The target is the NTF2-related export protein from a metazoan animal, a small protein that helps carry messenger RNA out of the nucleus. The binder is a 92-residue miniprotein.

Target sequence: MAANVLEEGISKKELQPEASPPDIKAMAEQFLATFYQAFDSDRTTLGQLFRPESKLTFEGETYTGPEKILLKYISLPFKQVVHEISTYDSHLTIDGTLLIVVVGRLKTDDNPPLSFTETFNLKQFGDGLFVMNDIFRLSLHNS
Starting binder sequence: EKSIFDIFKGKKDKDEDDDEDYKEKKKIIKKLLKLIKKLLKKHKNFSKKERKKYSNIIEVVDDHVKKSKQNISIFIKALILLLEEIKEIIFQ

In silico complex, binder last:
Amino acid sequence: MAANVLEEGISKKELQPEASPPDIKAMAEQFLATFYQAFDSDRTTLGQLFRPESKLTFEGETYTGPEKILLKYISLPFKQVVHEISTYDSHLTIDGTLLIVVVGRLKTDDNPPLSFTETFNLKQFGDGLFVMNDIFRLSLHNS
Amino acid sequence: EKSIFDIFKGKKDKDEDDDEDYKEKKKIIKKLLKLIKKLLKKHKNFSKKERKKYSNIIEVVDDHVKKSKQNISIFIKALILLLEEIKEIIFQ
């Protein structure tokens, strides 16, 4: 009856500690730390985070699949890079993906820092979490 | 339960190659890099920006293969795609 559904419904939503999703904010923070640590230390390792359907749009140019995305990252003309996150926001979308928007500064080699915005959409496949979309913009790009 | 950190860590472990597989793939990568260098030198169809882009890719891949056995298989596929791009530029 309705009382049974109400009890179990609430328990399912609020009390699934082992199967419950982690804190959305904590998940986003962990992903961002891992992604930028990997990018800044050795961006050649990033290809494994993408699937054949994944898309990167980098300053208006779109790359599909892990091989092309990897080529774009390693083609970038710097030897040293540091991503400094200023702030981020995250949502669990209605389709169950993790949407993350980052605002930060990009420090490359001896160049002055540049502001950037980057958006990630993450989806779980099996026991892996993958970047399905990545949109990167330098924030000074106001045209 | 798996965290985002555990997922990335486990993925690195699964990408390890044995010594014989690594040596074979390294040979393939070196041949692809050599071919790309030769095409860039032989043909004048490339802009200064494109030459810098391809030089960066060659340097990064060559350096990675010297230092690490990890993630080698994706480079073979990536370099083949790069050769397709270069071929299209040459035939324009």
């Amino acid at each position: 009856m309705a009382a049974n559904v109400l009890e179990e419904g609430i328990s399912k939503k609020e009390l699934q500690p082992e199967a419950s999703p982690p804190d959305i904010k904590a998940m986003a923070e962990q992903f961002l730390a891992t992604f930028y640590q990997a990018f800044d230390s050795d961006r050649t390792t990033l290809g494994q985070l993408f699937r054949p359907e994944s898309k990167l749009t980098f300053e208006g140019e779109t790359y599909t699949g892990p091989e092309k995305i990897l080529l774009k990252y390693i083609s970038l003309p710097f030897k040293q890079v540091v991503h400094e996150i200023s702030t981020y926001d995250s949502h669990l979308t209605i389709d169950g993906t993790l949407l993350i928007v980052v605002v930060g500064r990009l420090k490359t080699d001896d160049n002055p820092p540049l502001s950037f915005t980057e958006t990630f959409n993450l989806k779980q496949f099996g026991d892996g979490l993958f970047v399905m979309n990545d949109i990167f913009r330098l924030s000074l790009h106001n045209s | 339960e798996k965290s985002i950190f555990d997922i990335f860590k486990g993925k690195k472990d699964k990408d390890e190659d044995d010594d014989e597989d690594y040596k074979e793939k390294k040979k393939i990568i070196k041949k692809l890099l050599k071919l790309i260098k030769k095409l860039l030198k032989k043909h004048k169809n490339f802009s200064k920006k494109e030459r810098k882009k391809y030089s960066n890719i060659i340097e990064v891949v060559d350096d990675h293969v010297k230092k690490s056995k990890q993630n080698i298989s994706i480079f073979i596929k990536a370099l083949i795609l790069l050769l397709e791009e270069i071929k299209e530029i040459i035939f324009q």

The site on the target is mostly helical. One stretch, S41 to Q48, is largely polar. Another, P66 to S75, mixes greasy residues (P66, L70, L71, I74) with charged ones (E67, K68, K72), and a loop with L76, P77 and K79 follows it. E61 adds an acid from a strand. Against this surface the starting binder sets helices 3 and 4, while the beginning of its helix 1 reaches the target's F31, L49, D127 and L129.

Structures and outcomes alike are computed, each effect being read from how a prediction model scores the interface, and none is measured. Each candidate below is compared with the best design so far, which at first is the starting binder.

### N56Q + I57D

In helix 3 of the binder, N56 hydrogen-bonds to the backbone of the target's S75, and I57 nestles among L71, I74 and S75. What happens if N56 becomes glutamine and I57 becomes aspartate?

The modelled interaction gets much weaker, so the starting binder remains the best design so far. Q56 has no lasting contact with the target, D57 keeps only a faint touch on L71 and S75, and the whole binder shifts. A likely reason is that a charged side chain suits a greasy pocket poorly, though the two edits can't be separated.

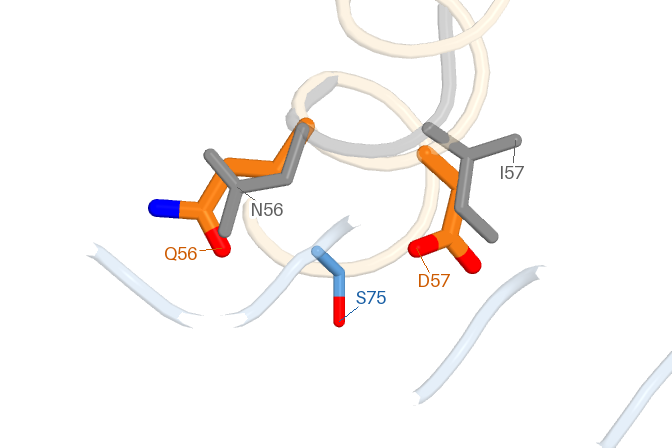
N56Q and I57D beside the target's S75, with the old side chains in gray, the new ones in orange and the target in blue. Dashes in these pictures mark polar contacts in a single prediction; the text counts only contacts that most of the models share.

### I4F + K77I

I4, in helix 1, touches the target's F31 and L129. K77, in helix 4, lies along E67. Do a larger ring at 4 and a greasy side chain at 77 help?

This candidate is expected to be a weaker binder, and it is set aside. F4 actually reaches more of the target, adding T34 and L49, and I77 still touches E67. Perhaps the loss matters at 77, where isoleucine has no positive charge to offer an acid, but the pair leaves that open.

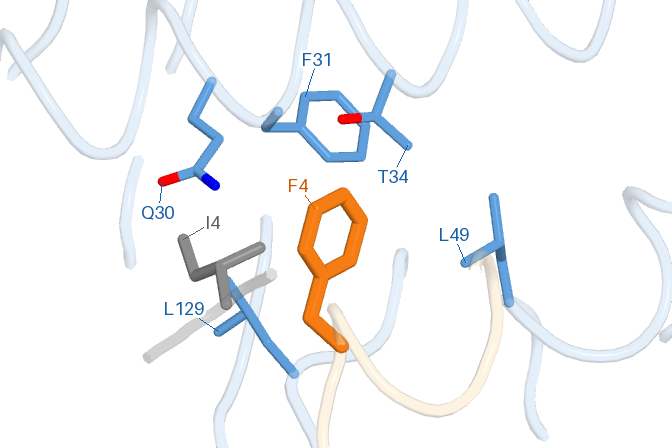
I4F near the target's Q30, F31, T34, L49 and L129.

### D15Y

D15 sits in a binder loop and has no lasting contact with the target. Can a large aromatic side chain find something to hold there?

The prediction hardly moves, and the best design so far stays as it is. Y15 makes no lasting contact either, which fits the flat result: a side chain that doesn't meet the target has little to add.

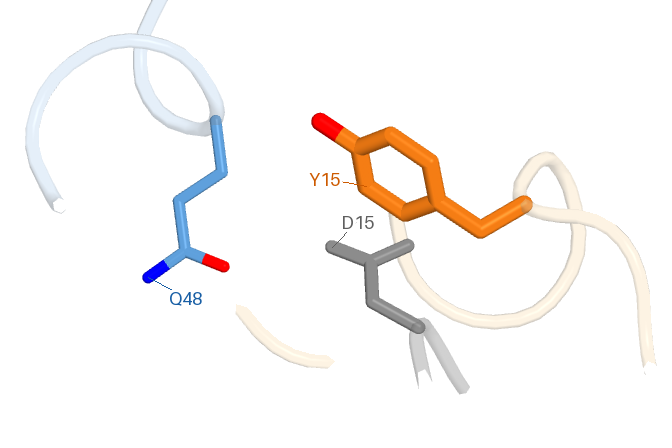
D15Y, with the target's Q48 drawn.

### I4A + K11L

Here I4 is cut back to alanine, giving up its contacts with F31 and L129, while K11, a loop residue away from the target, becomes leucine. How much does the interface miss that isoleucine?

Very little, it seems: the candidate is predicted to be about as strong as before, and it isn't carried forward. Neither A4 nor L11 has a lasting contact. The contacts of I4 may be worth little, although an offsetting effect from K11L can't be excluded.

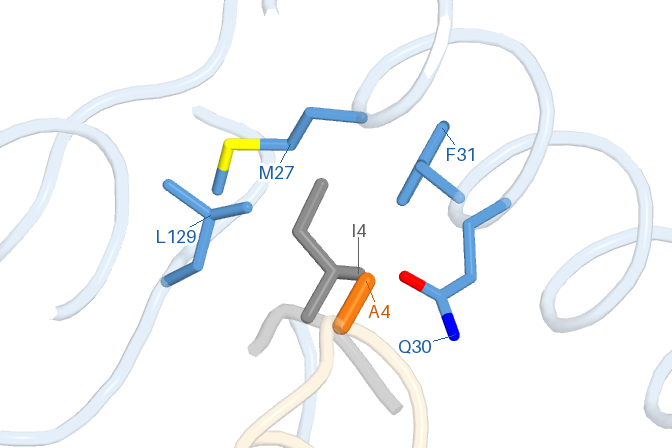
I4A near the target's M27, Q30, F31 and L129.

### K53E + Q70K

K53, in helix 3, rests against S75. Q70, in the loop before helix 4, has no lasting contact. What if K53 swaps its positive charge for a negative one, and Q70 gains a positive one?

The modelled interaction gets much stronger, and this candidate becomes the best design so far. E53 still touches S75 and now forms a salt bridge with the target's K72, while K70 stays free of lasting contacts. Opposite charges attract, so E53 is the likelier source of the gain, but the edits come together and K70 may contribute.

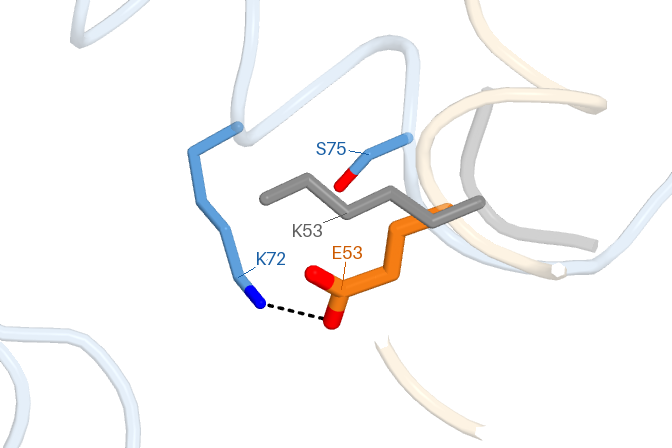
K53E beside the target's K72 and S75.

### V60F + K77F

V60, in helix 3, touches only I74 of the target, and K77 again lies along E67. Would two phenylalanines, with their broad rings, cover more of the surface?

They do cover more, yet this is expected to be a much weaker binder, and both edits are dropped. F60 reaches R43 and T44 as well as I74, and F77 keeps its contact with E67. As with K77I, a positive charge beside an acid is gone, which may be part of the cost. The share due to F60 is unknown.

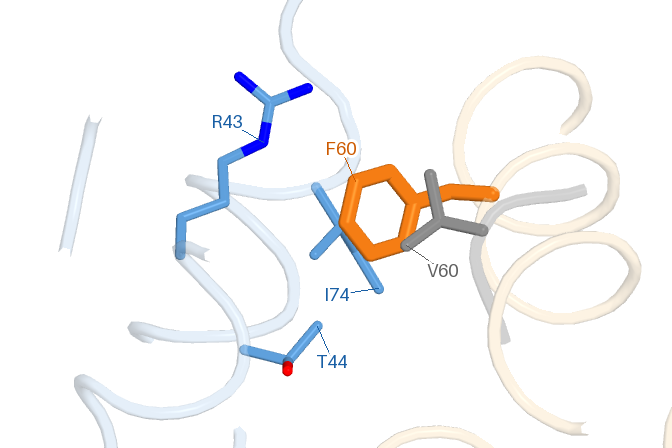
V60F near the target's R43, T44 and I74.

### A78V

A78, in helix 4, fits against E67 and L71. Valine is only slightly larger and just as greasy. Is there room for it?

The prediction says no: the modelled interaction gets much weaker, and alanine stays. V78 touches L70 in addition to E67 and L71, but the salt bridge between E53 and K72 disappears, as does the contact of N56 with S75. The extra bulk probably crowds a close-fitting spot and disturbs its neighbors.

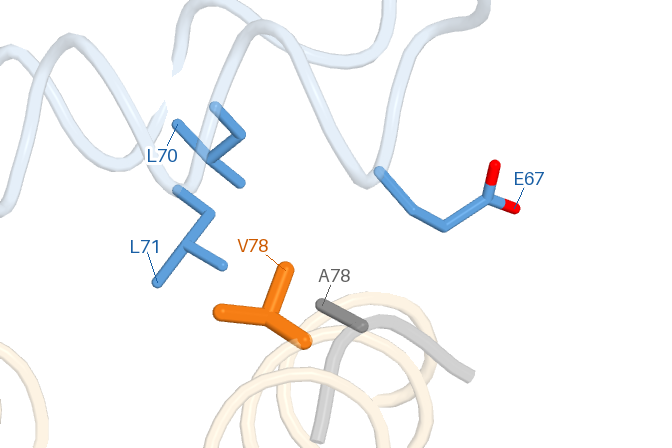
A78V against the target's E67, L70 and L71.

### V60Y

Position 60 holds valine, in contact with I74. Tyrosine brings a ring like phenylalanine's, plus a polar hydroxyl group. Does this single edit do any good?

It does: the candidate is expected to be a stronger binder, by a plain margin, and becomes the best design so far. Y60 touches R43, T44 and I74 and hydrogen-bonds to the backbone of R43. That seems to outweigh some losses, including the hydrogen bond from the binder's H64 to T44. A side chain both aromatic and polar plausibly suits a spot where greasy I74 meets polar neighbors.

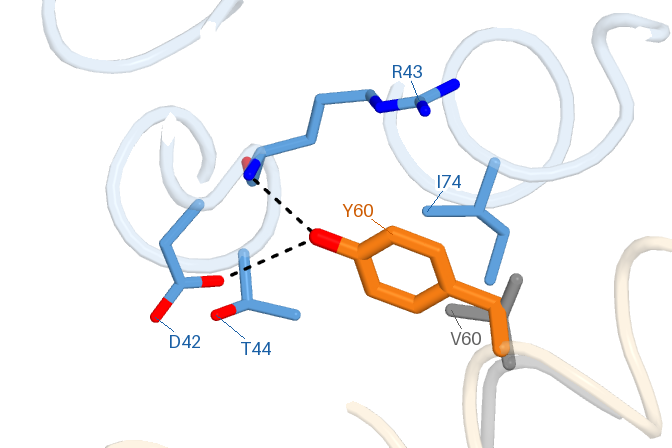
V60Y near the target's D42, R43, T44 and I74.

### R51K + F75M

R51, in helix 3, has no lasting contact. F75, in helix 4, lies against T44 and L70. Can a flexible methionine stand in for the ring, alongside a like-for-like change of charge at 51?

The predicted strength stays about level, and the best design so far is kept. M75 holds T44 and L70 and adds I74, while the binder shifts and H64 moves from T44 to D42. Methionine is also large and greasy, which may be why the exchange costs so little.

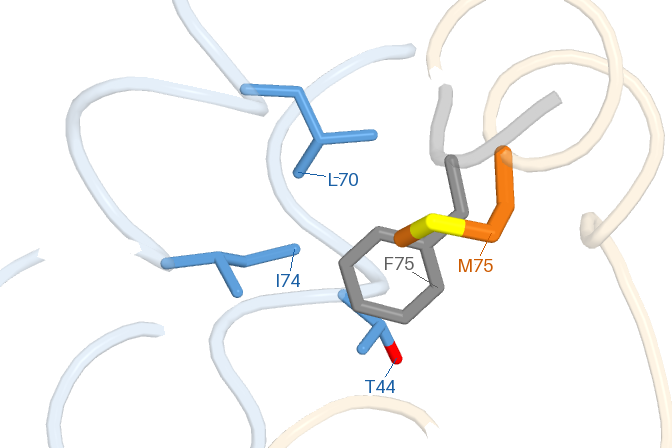
F75M near the target's T44, L70 and I74.

### I74L

The binder's own I74, at the start of helix 4, sits against the target's P66 and L70. Leucine has the same size and greasiness but branches differently. Does shape alone matter?

Apparently so, since the modelled interaction gets weaker and isoleucine stays. L74 touches G47, P66 and E67 but not L70, and both K77 and L81 lose their contact with E67. With size and polarity matched, the difference in shape is the natural suspect.

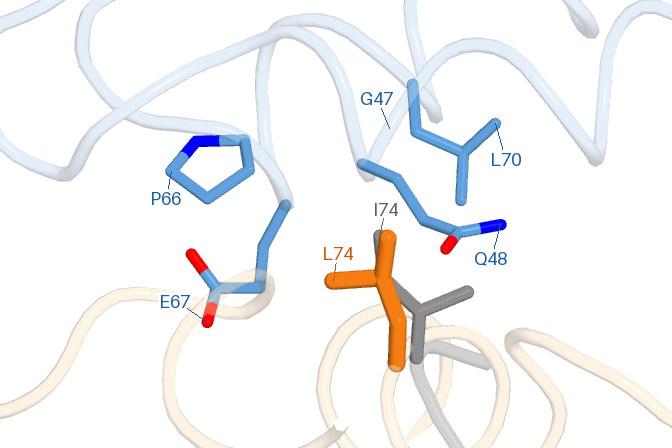
I74L near the target's G47, Q48, P66, E67 and L70.

### S68N + A78V

Valine returns at position 78, where alanine touches E67 and L71, now with Y60 in place. It comes with S68N, in a loop where the serine has no lasting contact. Does the new setting change the verdict?

This candidate is still expected to be a weaker binder, and neither edit is kept. N68 gains a hydrogen bond to D42, yet V78 now touches only L70, and F75 loses its contact with that same residue. The bulk of valine may again be the problem, with the new hydrogen bond not making up for it.

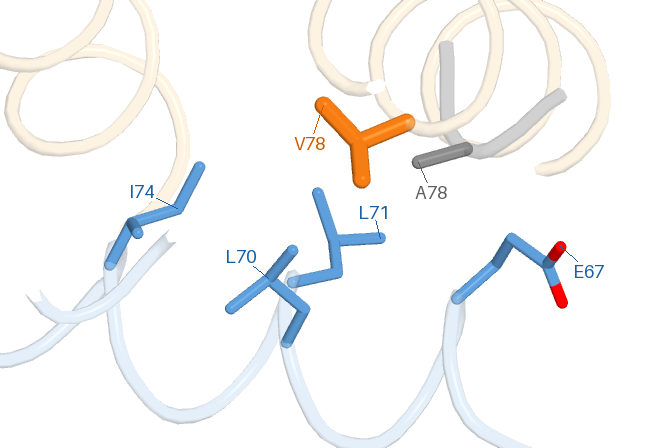
A78V near the target's E67, L70, L71 and I74.

### K14R + F75M

Methionine is back at 75 in place of the phenylalanine that touches T44 and L70, this time with K14R in a loop that has no lasting contact. Is the earlier result repeated?

It is: the prediction is nearly unchanged, and the best design so far stands. M75 again touches T44, L70 and I74, while I74 of the binder lets go of L70. Two different partners and the same flat outcome suggest that this spot accepts either large greasy side chain.

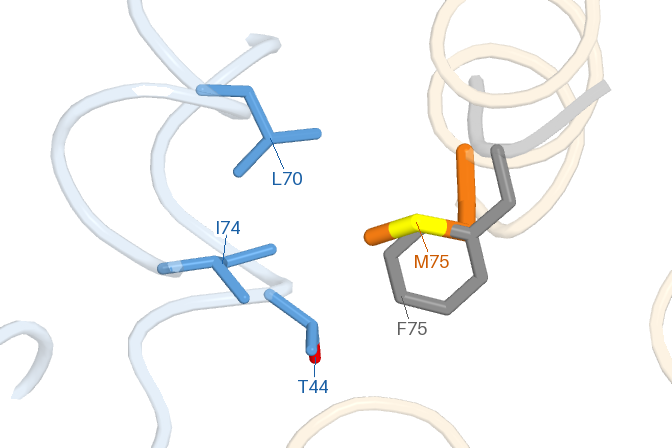
F75M beside the target's T44, L70 and I74.

### E53S + L81F

E53 holds its salt bridge with K72 and touches S75. L81, in helix 4, lies against E67. What if the first becomes a small, uncharged serine and the second a larger phenylalanine?

The modelled interaction gets much weaker, and both edits are rejected. S53 only grazes S75, whereas F81 spreads over E67, K68 and L71. Serine can't form the salt bridge, a likely part of the loss, but F81 may share the blame.

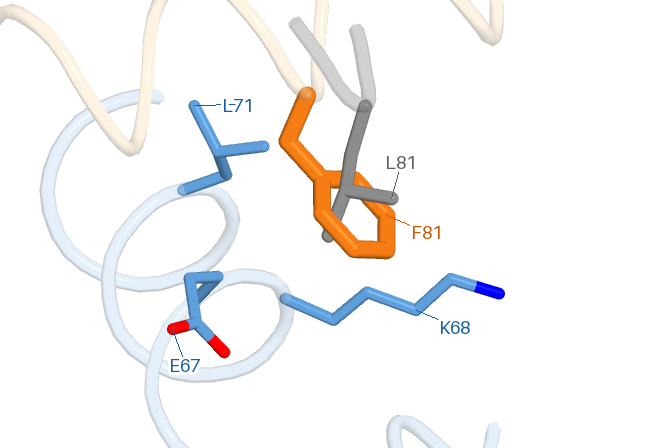
L81F near the target's E67, K68 and L71.

### K70Y + L82A

K70 makes only a slight contact with T44, and L82, in helix 4, rests on L71. Can tyrosine do more at 70, and can alanine do enough at 82?

Together they are expected to make a weaker binder, so K70 and L82 remain. Y70 has only light contact with T45 and Q48, and A82 still meets L71. Alanine offers less greasy surface than leucine, which may explain the drop, although K70Y could also contribute.

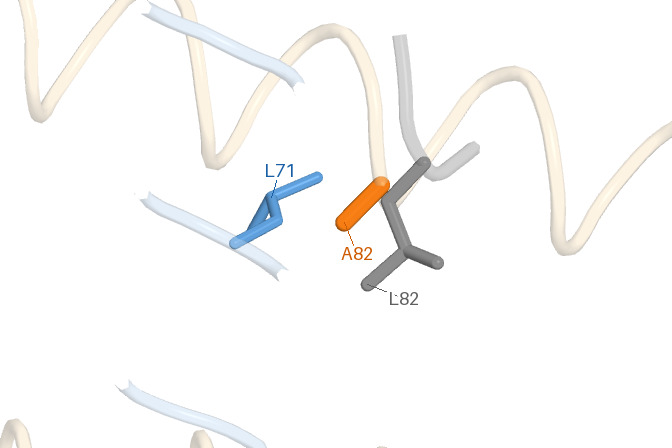
L82A beside the target's L71.

### L81V + L82M

Two neighboring leucines change at once, L81 against E67 and L82 against L71. Does the interface need leucine itself, or just something greasy?

Something greasy seems to do, as the predicted strength is about the same, and the leucines are kept. V81 touches E67, K68 and L71, and M82 still covers L71, though A78 loses its contact with E67. Both replacements stay nonpolar, a plausible reason for the small effect.

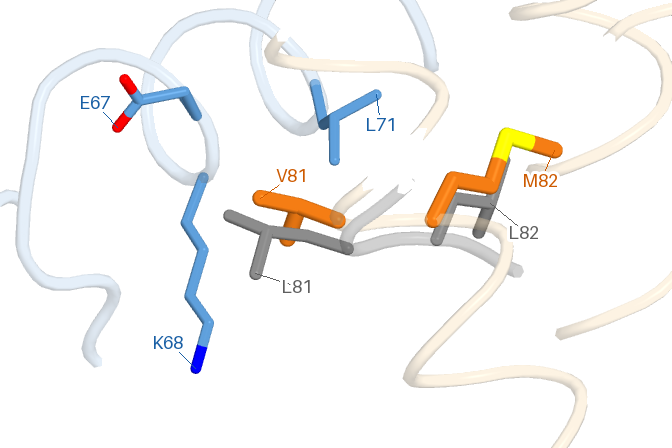
L81V and L82M near the target's E67, K68 and L71.

### K69N + N71D

In the loop before helix 4, K69 lightly touches S41 and D42, and N71 does the same with T45 and Q48. Do such loose contacts matter?

They may, because the modelled interaction gets weaker and the edits are not adopted. Neither N69 nor D71 has a lasting contact. Both edits also make the loop more negative close to the acid D42, which is unlikely to help.

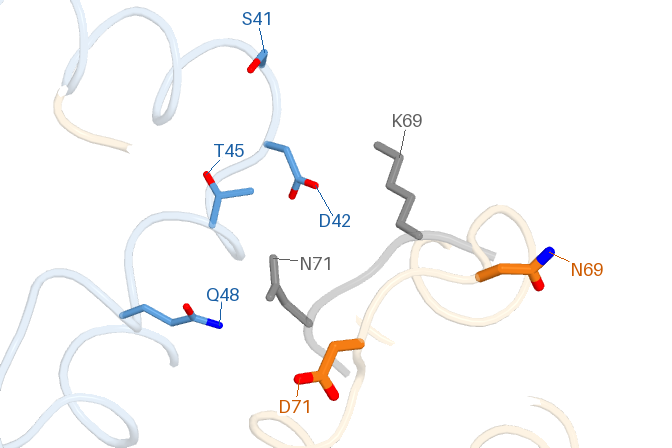
K69N and N71D near the target's S41, D42, T45 and Q48.

### The best design overall

The overall best is the starting binder with K53E, Q70K and V60Y, and it is predicted to be a much stronger binder than the start.

Final binder sequence: EKSIFDIFKGKKDKDEDDDEDYKEKKKIIKKLLKLIKKLLKKHKNFSKKERKEYSNIIEYVDDHVKKSKKNISIFIKALILLLEEIKEIIFQ

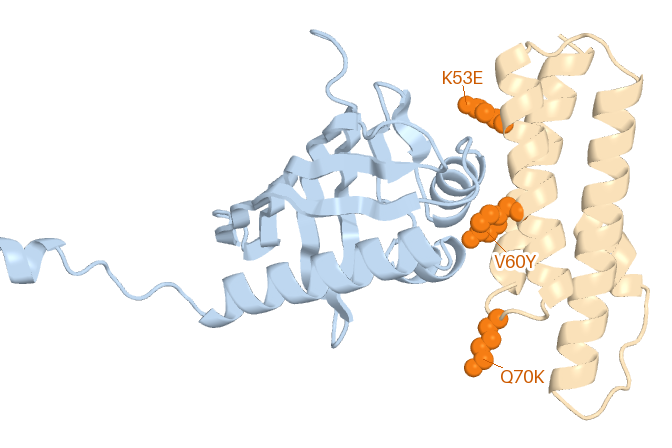
The whole complex, with the target in pale blue, the binder in pale orange and the changed side chains as orange spheres.

### What this target wants from a binder

The predictions favor a binder that lays two helices over the stretch from P66 to S75 and matches its mix of grease and charge.

In helix 3, position 53 favors an acid facing K72: the glutamate arrives in a much stronger pair and leaves in a much weaker one. K49 and E59 form similar salt bridges with E61 and K79 in the final model. Position 60 favors tyrosine, the clearest gain since it was tried alone. Phenylalanine there was seen only beside K77F, so it isn't settled. N56 and I57 look worth keeping, as a polar partner for S75 and a greasy one for L71 and I74.

In helix 4, position 78 favors a small alanine, and position 74 favors isoleucine over leucine. Positions 75, 81 and 82 call for greasy side chains with some freedom of choice, though phenylalanine at 81 and alanine at 82 both appeared in weaker pairs. K77 is best left positive beside E67, since both greasy replacements came in weaker candidates.

What to avoid is charge in the greasy pocket, extra bulk at 78, and added negative charge near D42. More contacts alone are no guide, because several candidates touched more of the target and were still predicted to be weaker.